# Substitutions in a minibinder designed against a GTP cyclohydrolase

The target was a GTP cyclohydrolase from Lactobacillaceae.

Target sequence: MFENNRNRFATYGVIAQIPGELIDQVWSIIDNNLQGIFPLGQTLAFQLTNHNGTISYDYIQDNDVVASFDTDFPSDPGYPDLLLAYDDGENQTILLPDEANNN

Starting binder sequence: SKLSEDFELALRPLDPNNWSGPYEVFVVNKKTGEIYKLGLIDADEQREIVKEAGDDIKEILKELKERGFNPEIIEEILKEL

Co-folded model of the target and the binder:
Amino acid sequence: MFENNRNRFATYGVIAQIPGELIDQVWSIIDNNLQGIFPLGQTLAFQLTNHNGTISYDYIQDNDVVASFDTDFPSDPGYPDLLLAYDDGENQTILLPDEANNN
Amino acid sequence: SKLSEDFELALRPLDPNNWSGPYEVFVVNKKTGEIYKLGLIDADEQREIVKEAGDDIKEILKELKERGFNPEIIEEILKEL
């Protein structure tokens, strides 16, 4: 799951709410810090937290923070609290939690 | 919900290593899995549409249609919304 040789998308909702640099960071974390280290299922969860004025990504598994990754990007109250990555076997998409429910 | 249960808008950057844009814009039929390319949007145009339409899929699609983004497909989708 989440091999870097597949098509990658983000929903309009994601792109409307966070800067592209923070989307780049999600893919970088998957490719460089999670792949080959953790078993990656079909859905990955990333919590956004304000860590002293900048965004940190918490990789969540079964409601537990498994790993945390600091960024240099400023926090903003308009950012979502949680991002999902979904791999349907062909396409990989970053989406909001309310975009993943029901088919 | 900000998006329709039947349709979703998805974006893919032209440069897969630069998620600040520009982007290819697609509409996905969630029930059939069919994907239709609507056009190409740059970062400035995307920000304008966010300001005018917010997160309402009908208003976003109306803005895309006015800007020439595959208006025949958009019109078909708008009839279902």
């Amino acid at each position: 799951m989440f091999e870097n040789n597949r098509n990658r998308f983000a929903t309009y909702g994601v792109i409307a709410q966070i800067p592209g640099e923070l989307i780049d960071q999600v893919w970088s974390i998957i490719d460089n810090n999670l792949q080959g280290i953790f078993p990656l299922g079909q859905t990955l969860a990333f919590q956004l937290t304000n860590h002293n004025g900048t965004i940190s990504y918490d990789y969540i598994q079964d409601n537990d923070v498994v790993a945390s990754f600091d960024t240099d990007f400023p926090s903003d109250p308009g950012y979502p609290d949680l991002l999902l990555a979904y791999d349907d076997g062909e396409n990989q998409t970053i989406l909001l939690p309310d975009e993943a429910n029901n088919n | 919900s900000k998006l329709s249960e039947d349709f979703e808008l998805a974006l893919r950057p032209l440069d897969p290593n630069n998620w600040s844009g520009p982007y290819e814009v697609f509409v996905v039929n969630k029930k059939t899995g069919e994907i239709y390319k609507l056009g190409l949007i740059d970062a400035d145009e995307q920000r304008e549409i966010v300001k005018e339409a917010g997160d309402d899929i009908k208003e976003i699609l109306k803005e895309l249609k006015e800007r020439g983004f595959n208006p025949e497909i958009i019109e078909e989708i708008l009839k279902e919304l």

All structures and outcomes described here were predicted computationally, and no binding was measured.

## 1. Position 12

R12→L, in the binder's first strand, gave a large predicted loss against the starting sequence. The arginine had hydrogen-bonded to target N7 and rested against target F9. Leucine touched both, but its hydrocarbon side chain cannot donate a hydrogen bond, which probably accounted for the loss. New contacts between binder Q46 and target Y12 did not compensate, and the starting design remained the parent sequence.

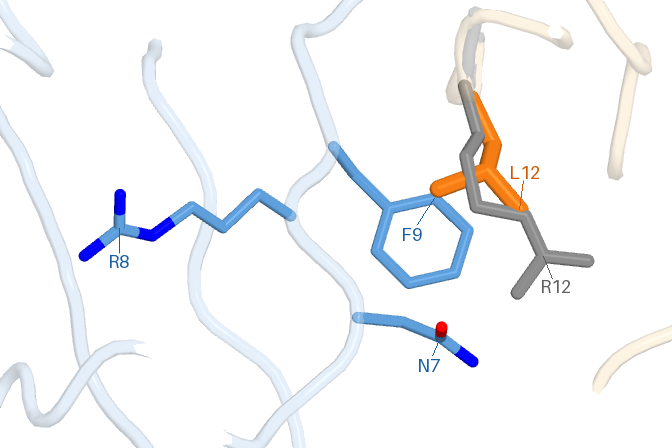
Close-up of R12→L with target N7, R8 and F9, showing the old side chain in gray, the new one in orange and target residues in blue. Only one of the repeated predictions is pictured each time, with dashes for its possible hydrogen bonds; a bond that most other predictions lack is treated as absent in the text.

## 2. Positions 9 and 60

The L9→I/I60→H variant was a poorer predicted binder. Position 9 in the first strand and position 60 in the third helix both lay against target Y12 before and after the change, but the hydrogen bonding between the backbones of binder residue 9 and Y12 disappeared. Either this or the more polar histidine beside the aromatic ring may have been responsible. Neither substitution was retained.

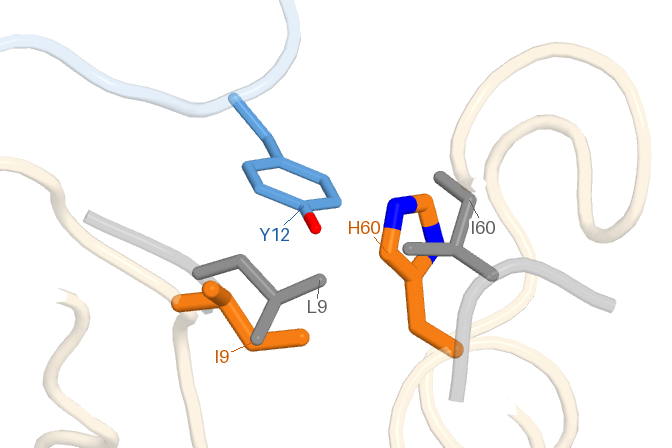
Close-up of L9→I/I60→H with target Y12.

## 3. Positions 12 and 46

A large predicted loss followed R12→L/Q46→S. Leucine again failed to replace the hydrogen bond to target N7. In the second helix, position 46 exchanged its contact with target I15 for packing and a backbone hydrogen bond with target Y12. Since R12→L alone had produced a large loss, the serine's own effect was unclear. The parent sequence was unchanged.

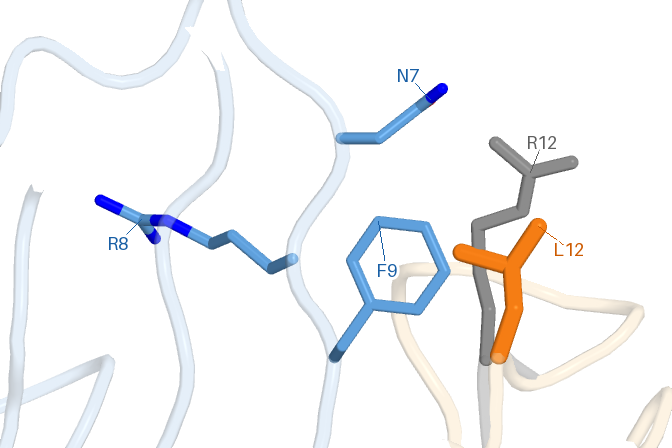
Close-up of R12→L with target N7, R8 and F9.

## 4. Position 10

A10→L, in the first strand, yielded a better predicted binder. Alanine had touched only target F9, whereas the longer leucine reached T11 as well. The gain probably came from covering more of the target's strand, where an aromatic ring and a threonine methyl group offered nonpolar surface. This variant became the parent sequence.

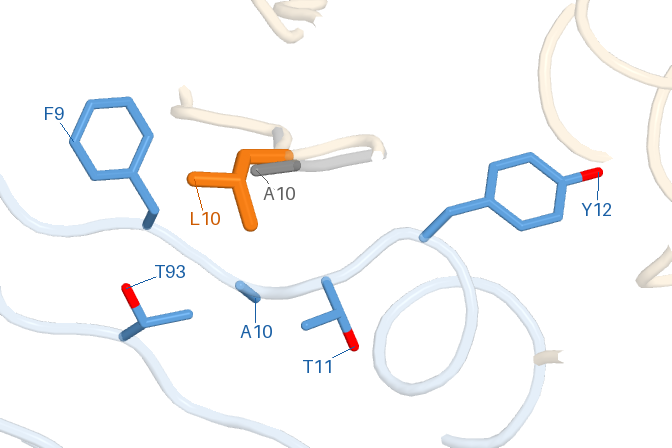
Close-up of A10→L with target F9, A10, T11, Y12 and T93.

## 5. Position 19

With W19→S, the design was a much poorer predicted binder. This loop tryptophan had spread across target R8, F9, A10, I15, G20, I23, D24 and W27, while its backbone hydrogen-bonded to D24. Serine touched G20 and formed a side-chain hydrogen bond to D24, and binder S20 gained a bond to target E21. In this sequence, those polar contacts apparently did not make up for the lost packing. The substitution was not carried forward from this variant.

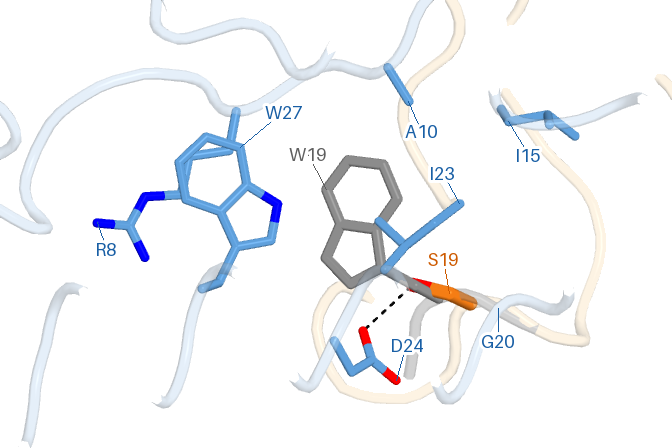
Close-up of W19→S with target R8, A10, I15, G20, I23, D24 and W27.

## 6. Positions 9, 19 and 40

L9→I/W19→S/L40→I produced a predicted gain. Binder I9 preserved both the backbone pairing and the packing with target Y12, although binder L11 lost its contact with that residue. Position 40, in the third strand, had no stable contact with the target in either form. S19 again gave up most of the tryptophan's packing, but now lay against target G20 and I23 and bonded to D24 through both backbone and side chain.

A better-seated loop may have helped, but the contacts did not fully explain why this combination gained when W19→S alone had lost so much. No single substitution could be credited, and all three entered the parent sequence.

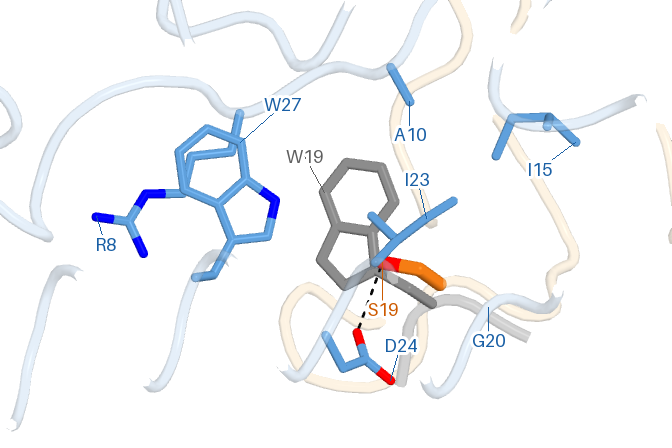
Close-up of W19→S with target R8, A10, I15, G20, I23, D24 and W27.

## 7. Positions 18 and 20

Predicted binding was essentially unchanged by N18→Y/S20→L, on either side of binder S19. Tyrosine, like asparagine, only grazed target D24. Leucine made firmer contact with target G20 and E21 than serine had, but an acidic side chain offers a nonpolar group little to bury, which may explain the lack of benefit. The parent sequence was kept.

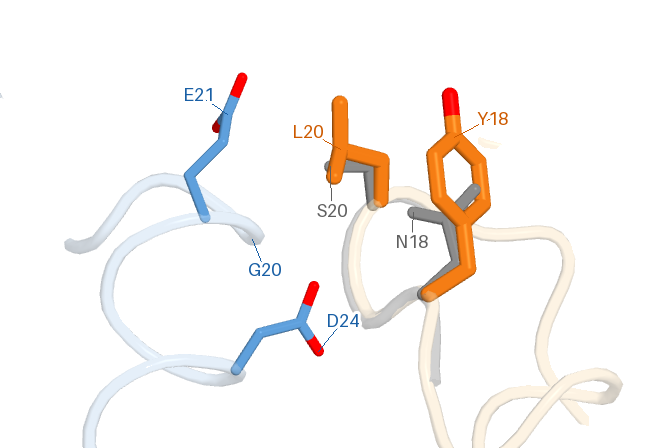
Close-up of N18→Y/S20→L with target G20, E21 and D24.

## 8. Position 26

F26→M, in the second strand, resulted in a predicted loss. Methionine still touched target F9, but a flexible chain may have supported that ring less well than another aromatic ring did. Elsewhere, binder R12 lost its hydrogen bond to target N7, and binder E8 settled against target T11, close to the like charge of target E99. These shifts may also have contributed, and phenylalanine was retained.

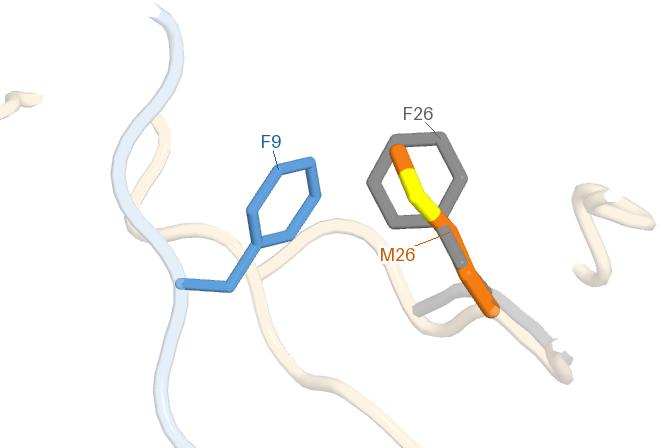
Close-up of F26→M with target F9.

## 9. Positions 3 and 8

The L3→R/E8→I variant was a better predicted binder. Position 3, in the first helix, made no lasting target contact as either residue. Neither had E8 in the parent sequence, but isoleucine at this first-strand position packed against target T11 and E99. Adding nonpolar contact while removing a negative charge near E99 was a plausible source of the gain, although arginine might also have suited this acidic target from a distance. Both substitutions were adopted into the parent sequence.

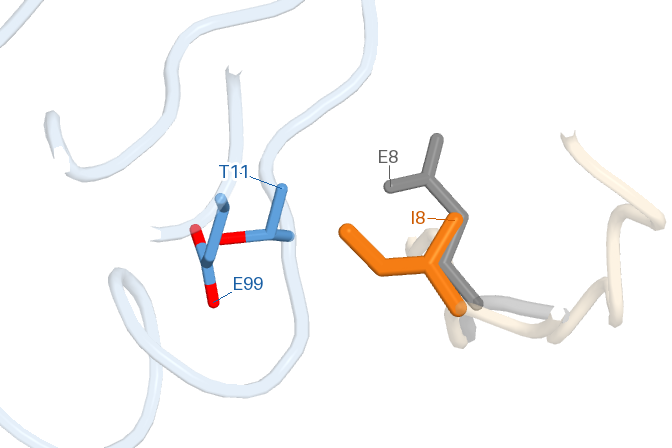
Close-up of E8→I with target T11 and E99.

## 10. Positions 5, 12 and 31

Combining E5→L/R12→N/K31→L led to a predicted loss. N12 stayed against target F9 but did not bond to N7, probably because asparagine, though polar, lacks arginine's reach. In the first helix, position 5 went from brushing target N103 to forming a backbone hydrogen bond with N102, while loop position 31 lost its contact with N103. The result fitted a role for R12 without isolating it, and the variant was set aside.

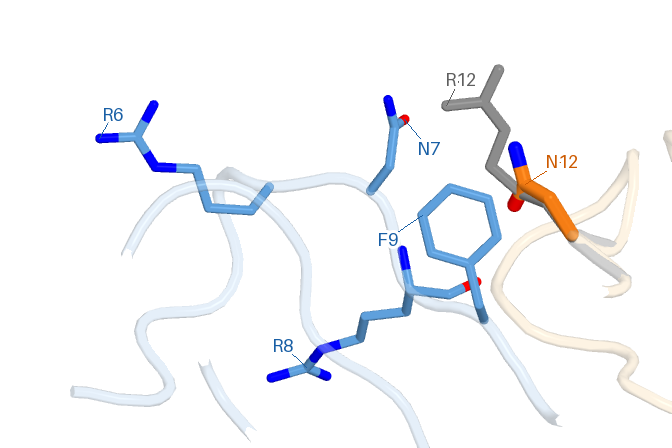
Close-up of R12→N with target R6, N7, R8 and F9.

## 11. Position 19

S19→P made the design a far poorer predicted binder. Proline touched target G20, E21 and D24, but left I23 and lost the hydrogen bonds to D24. It has neither a backbone NH nor a hydroxyl to offer a carboxylate, which probably explained much of the effect. Binder I8 also lost contact with target E99, and new contacts from binder L11 to target Y12 and from binder S20 to target E21 did not offset these changes. Serine was kept.

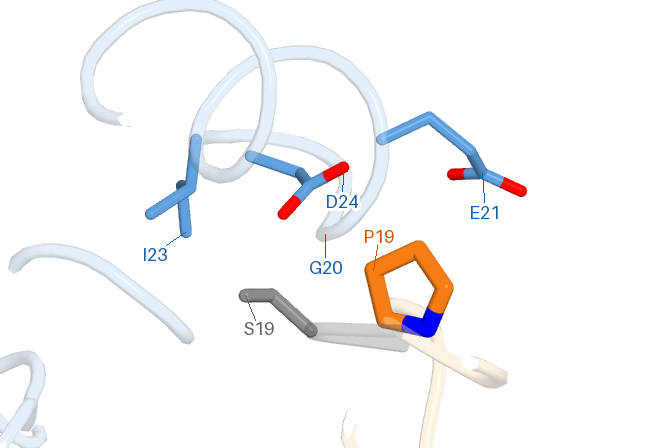
Close-up of S19→P with target G20, E21, I23 and D24.

## 12. Positions 11, 14 and 50

For L11→K/L14→V/V50→A, the predicted loss was large. The binder could not be placed reliably on the target, so the new contacts were unknown. In the parent sequence, first-strand L11 had paired with the backbone of target A10 and packed against I15. Second-helix V50 had covered target Y12 and A16, and loop residue L14 had no consistent target contact. Adding a charge while shrinking a side chain may have disrupted this nonpolar patch. None of the substitutions was kept.

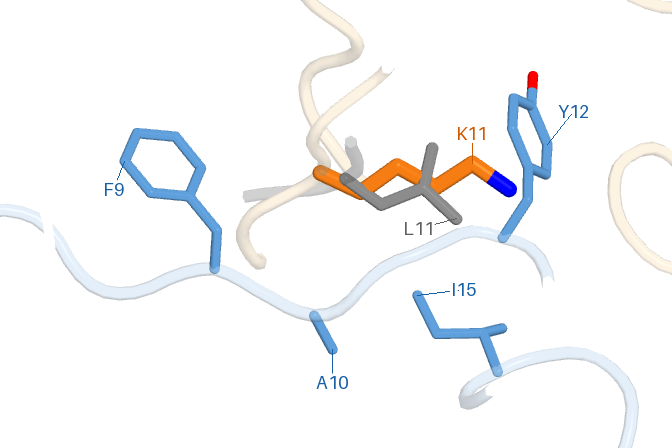
Close-up of L11→K with target F9, A10, Y12 and I15.

## 13. Positions 11, 19 and 50

L11→E/S19→N/V50→T gave a poorer predicted binder, although most contacts survived. Binder E11 kept the backbone pairing with target A10 and the contact with I15, and N19 reproduced the serine's interactions. T50 retained its backbone bond to target Y12 and its contact with A16 but no longer packed on Y12, while binder K30 came to rest against target N103. Greater polarity at positions 11 and 50 was a likely, though unisolated, cause. The parent sequence stood.

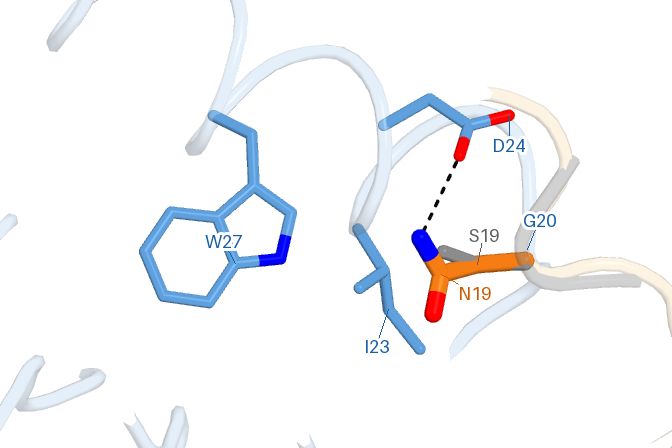
Close-up of S19→N with target G20, I23, D24 and W27.

## 14. Position 6

D6→E, in the first helix, brought neither a clear predicted gain nor a loss. Aspartate had hydrogen-bonded to target N103, and the longer glutamate made no persistent contact. That bond, to the last residue of the target chain, therefore appeared to contribute little. D6 remained in the parent sequence.

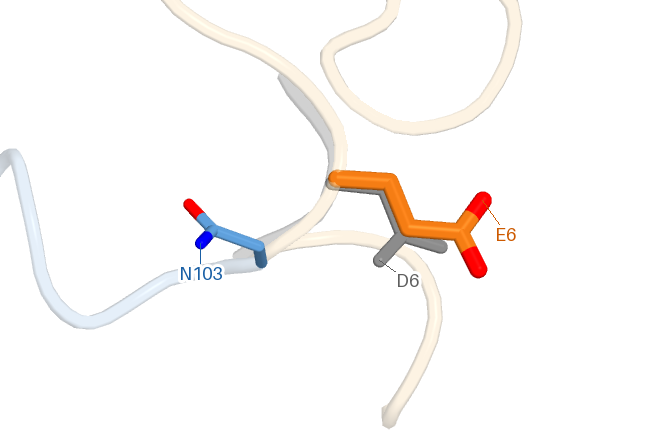
Close-up of D6→E with target N103.

## 15. Positions 10 and 19

The L10→F/S19→Q variant showed a large predicted loss. Phenylalanine extended the contacts of position 10 from target F9 and T11 to T93. Glutamine added packing against target D24 and W27 and kept the backbone bond to D24, but lost the side-chain bond. That missing bond or a poor fit of the bulkier residues may have outweighed the wider contact. Both substitutions were discarded.

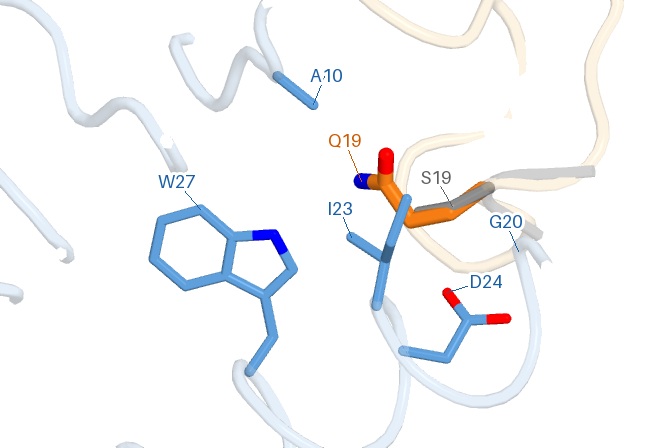
Close-up of S19→Q with target A10, G20, I23, D24 and W27.

## 16. Positions 6 and 54

A much poorer predicted binder resulted from D6→H/G54→I. Histidine lost the bond to target N103, but losing it had mattered little with D6→E, which pointed toward position 54. There, the loop glycine's backbone had hydrogen-bonded to target Y12. Isoleucine lost this bond and touched target A16 instead, while binder L11 regained contact with Y12. The loop may have needed a conformation that glycine adopts more easily than a branched residue. The parent sequence was retained.

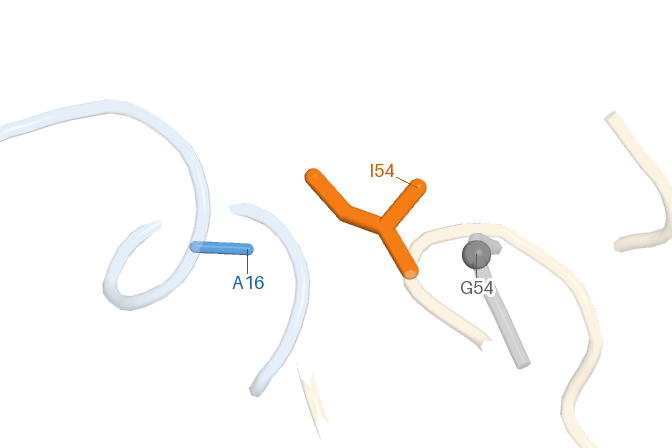
Close-up of G54→I with target A16.

## 17. Positions 20, 46 and 50

S20→L/Q46→V/V50→L caused a large predicted loss. Binder L20 lay against target G20 and E21, as it had in the neutral variant 7. In the second helix, V46 added target A16 to its contacts with Y12 and I15, and L50 preserved the valine's interactions. However, binder G54 lost its bond to target Y12, and binder I8 left target E99. The helix substitutions may have shifted the binder's seating, and the variant was not adopted.

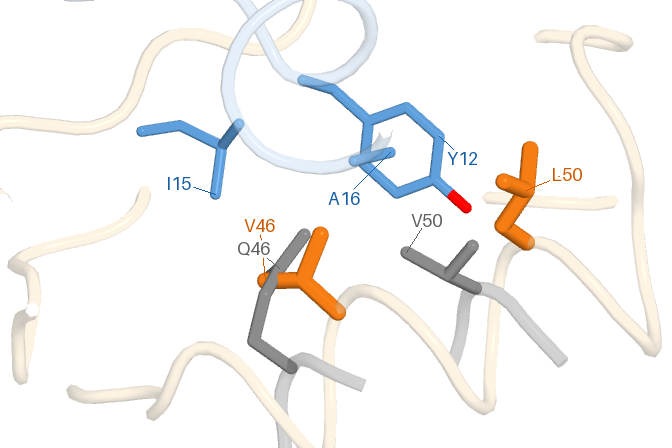
Close-up of Q46→V/V50→L with target Y12, I15 and A16.

## The final design and the preferences of the target

The best design was variant 9, which carried L3→R/E8→I/L9→I/A10→L/W19→S/L40→I. It was a far better predicted binder than the starting design, and its interface was modelled with confidence.

Final binder sequence: SKRSEDFIILLRPLDPNNSSGPYEVFVVNKKTGEIYKLGIIDADEQREIVKEAGDDIKEILKELKERGFNPEIIEEILKEL

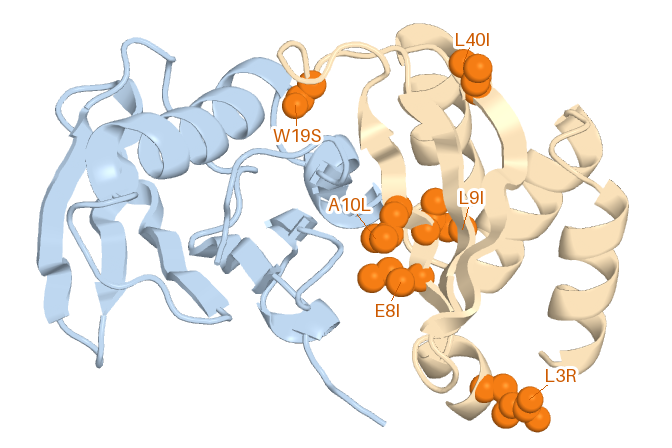
The final complex, with the target in pale blue, the binder in pale orange and side chains that differ from the start as orange spheres.

The predictions favored an interface built on the binder's first strand, with the backbones of positions 9 and 11 paired to target Y12 and A10. Aliphatic side chains suited positions 8 to 11, covering target F9, T11, Y12 and I15, and leucine at position 10 was the only gain traced to a single substitution. Target F9 was best served with binder F26 beside it and with R12 reaching on to target N7.

Around target Y12, I15 and A16, the predictions favored keeping binder Q46, V50 and I60, together with the backbone bond from G54. At position 19, they favored a residue able to hydrogen-bond to target D24, although serine replaced tryptophan to advantage only alongside L9→I/L40→I. Positions 6, 18 and 20 appeared more tolerant.

The clearest changes to avoid were leucine at position 12, methionine at 26 and proline at 19. Evidence from combined substitutions also argued against charge at position 11, polarity at 50 or 60, and bulk at 54. Wider contact alone was no guide to predicted binding, since several variants that touched more of the target lost a hydrogen bond and fared worse.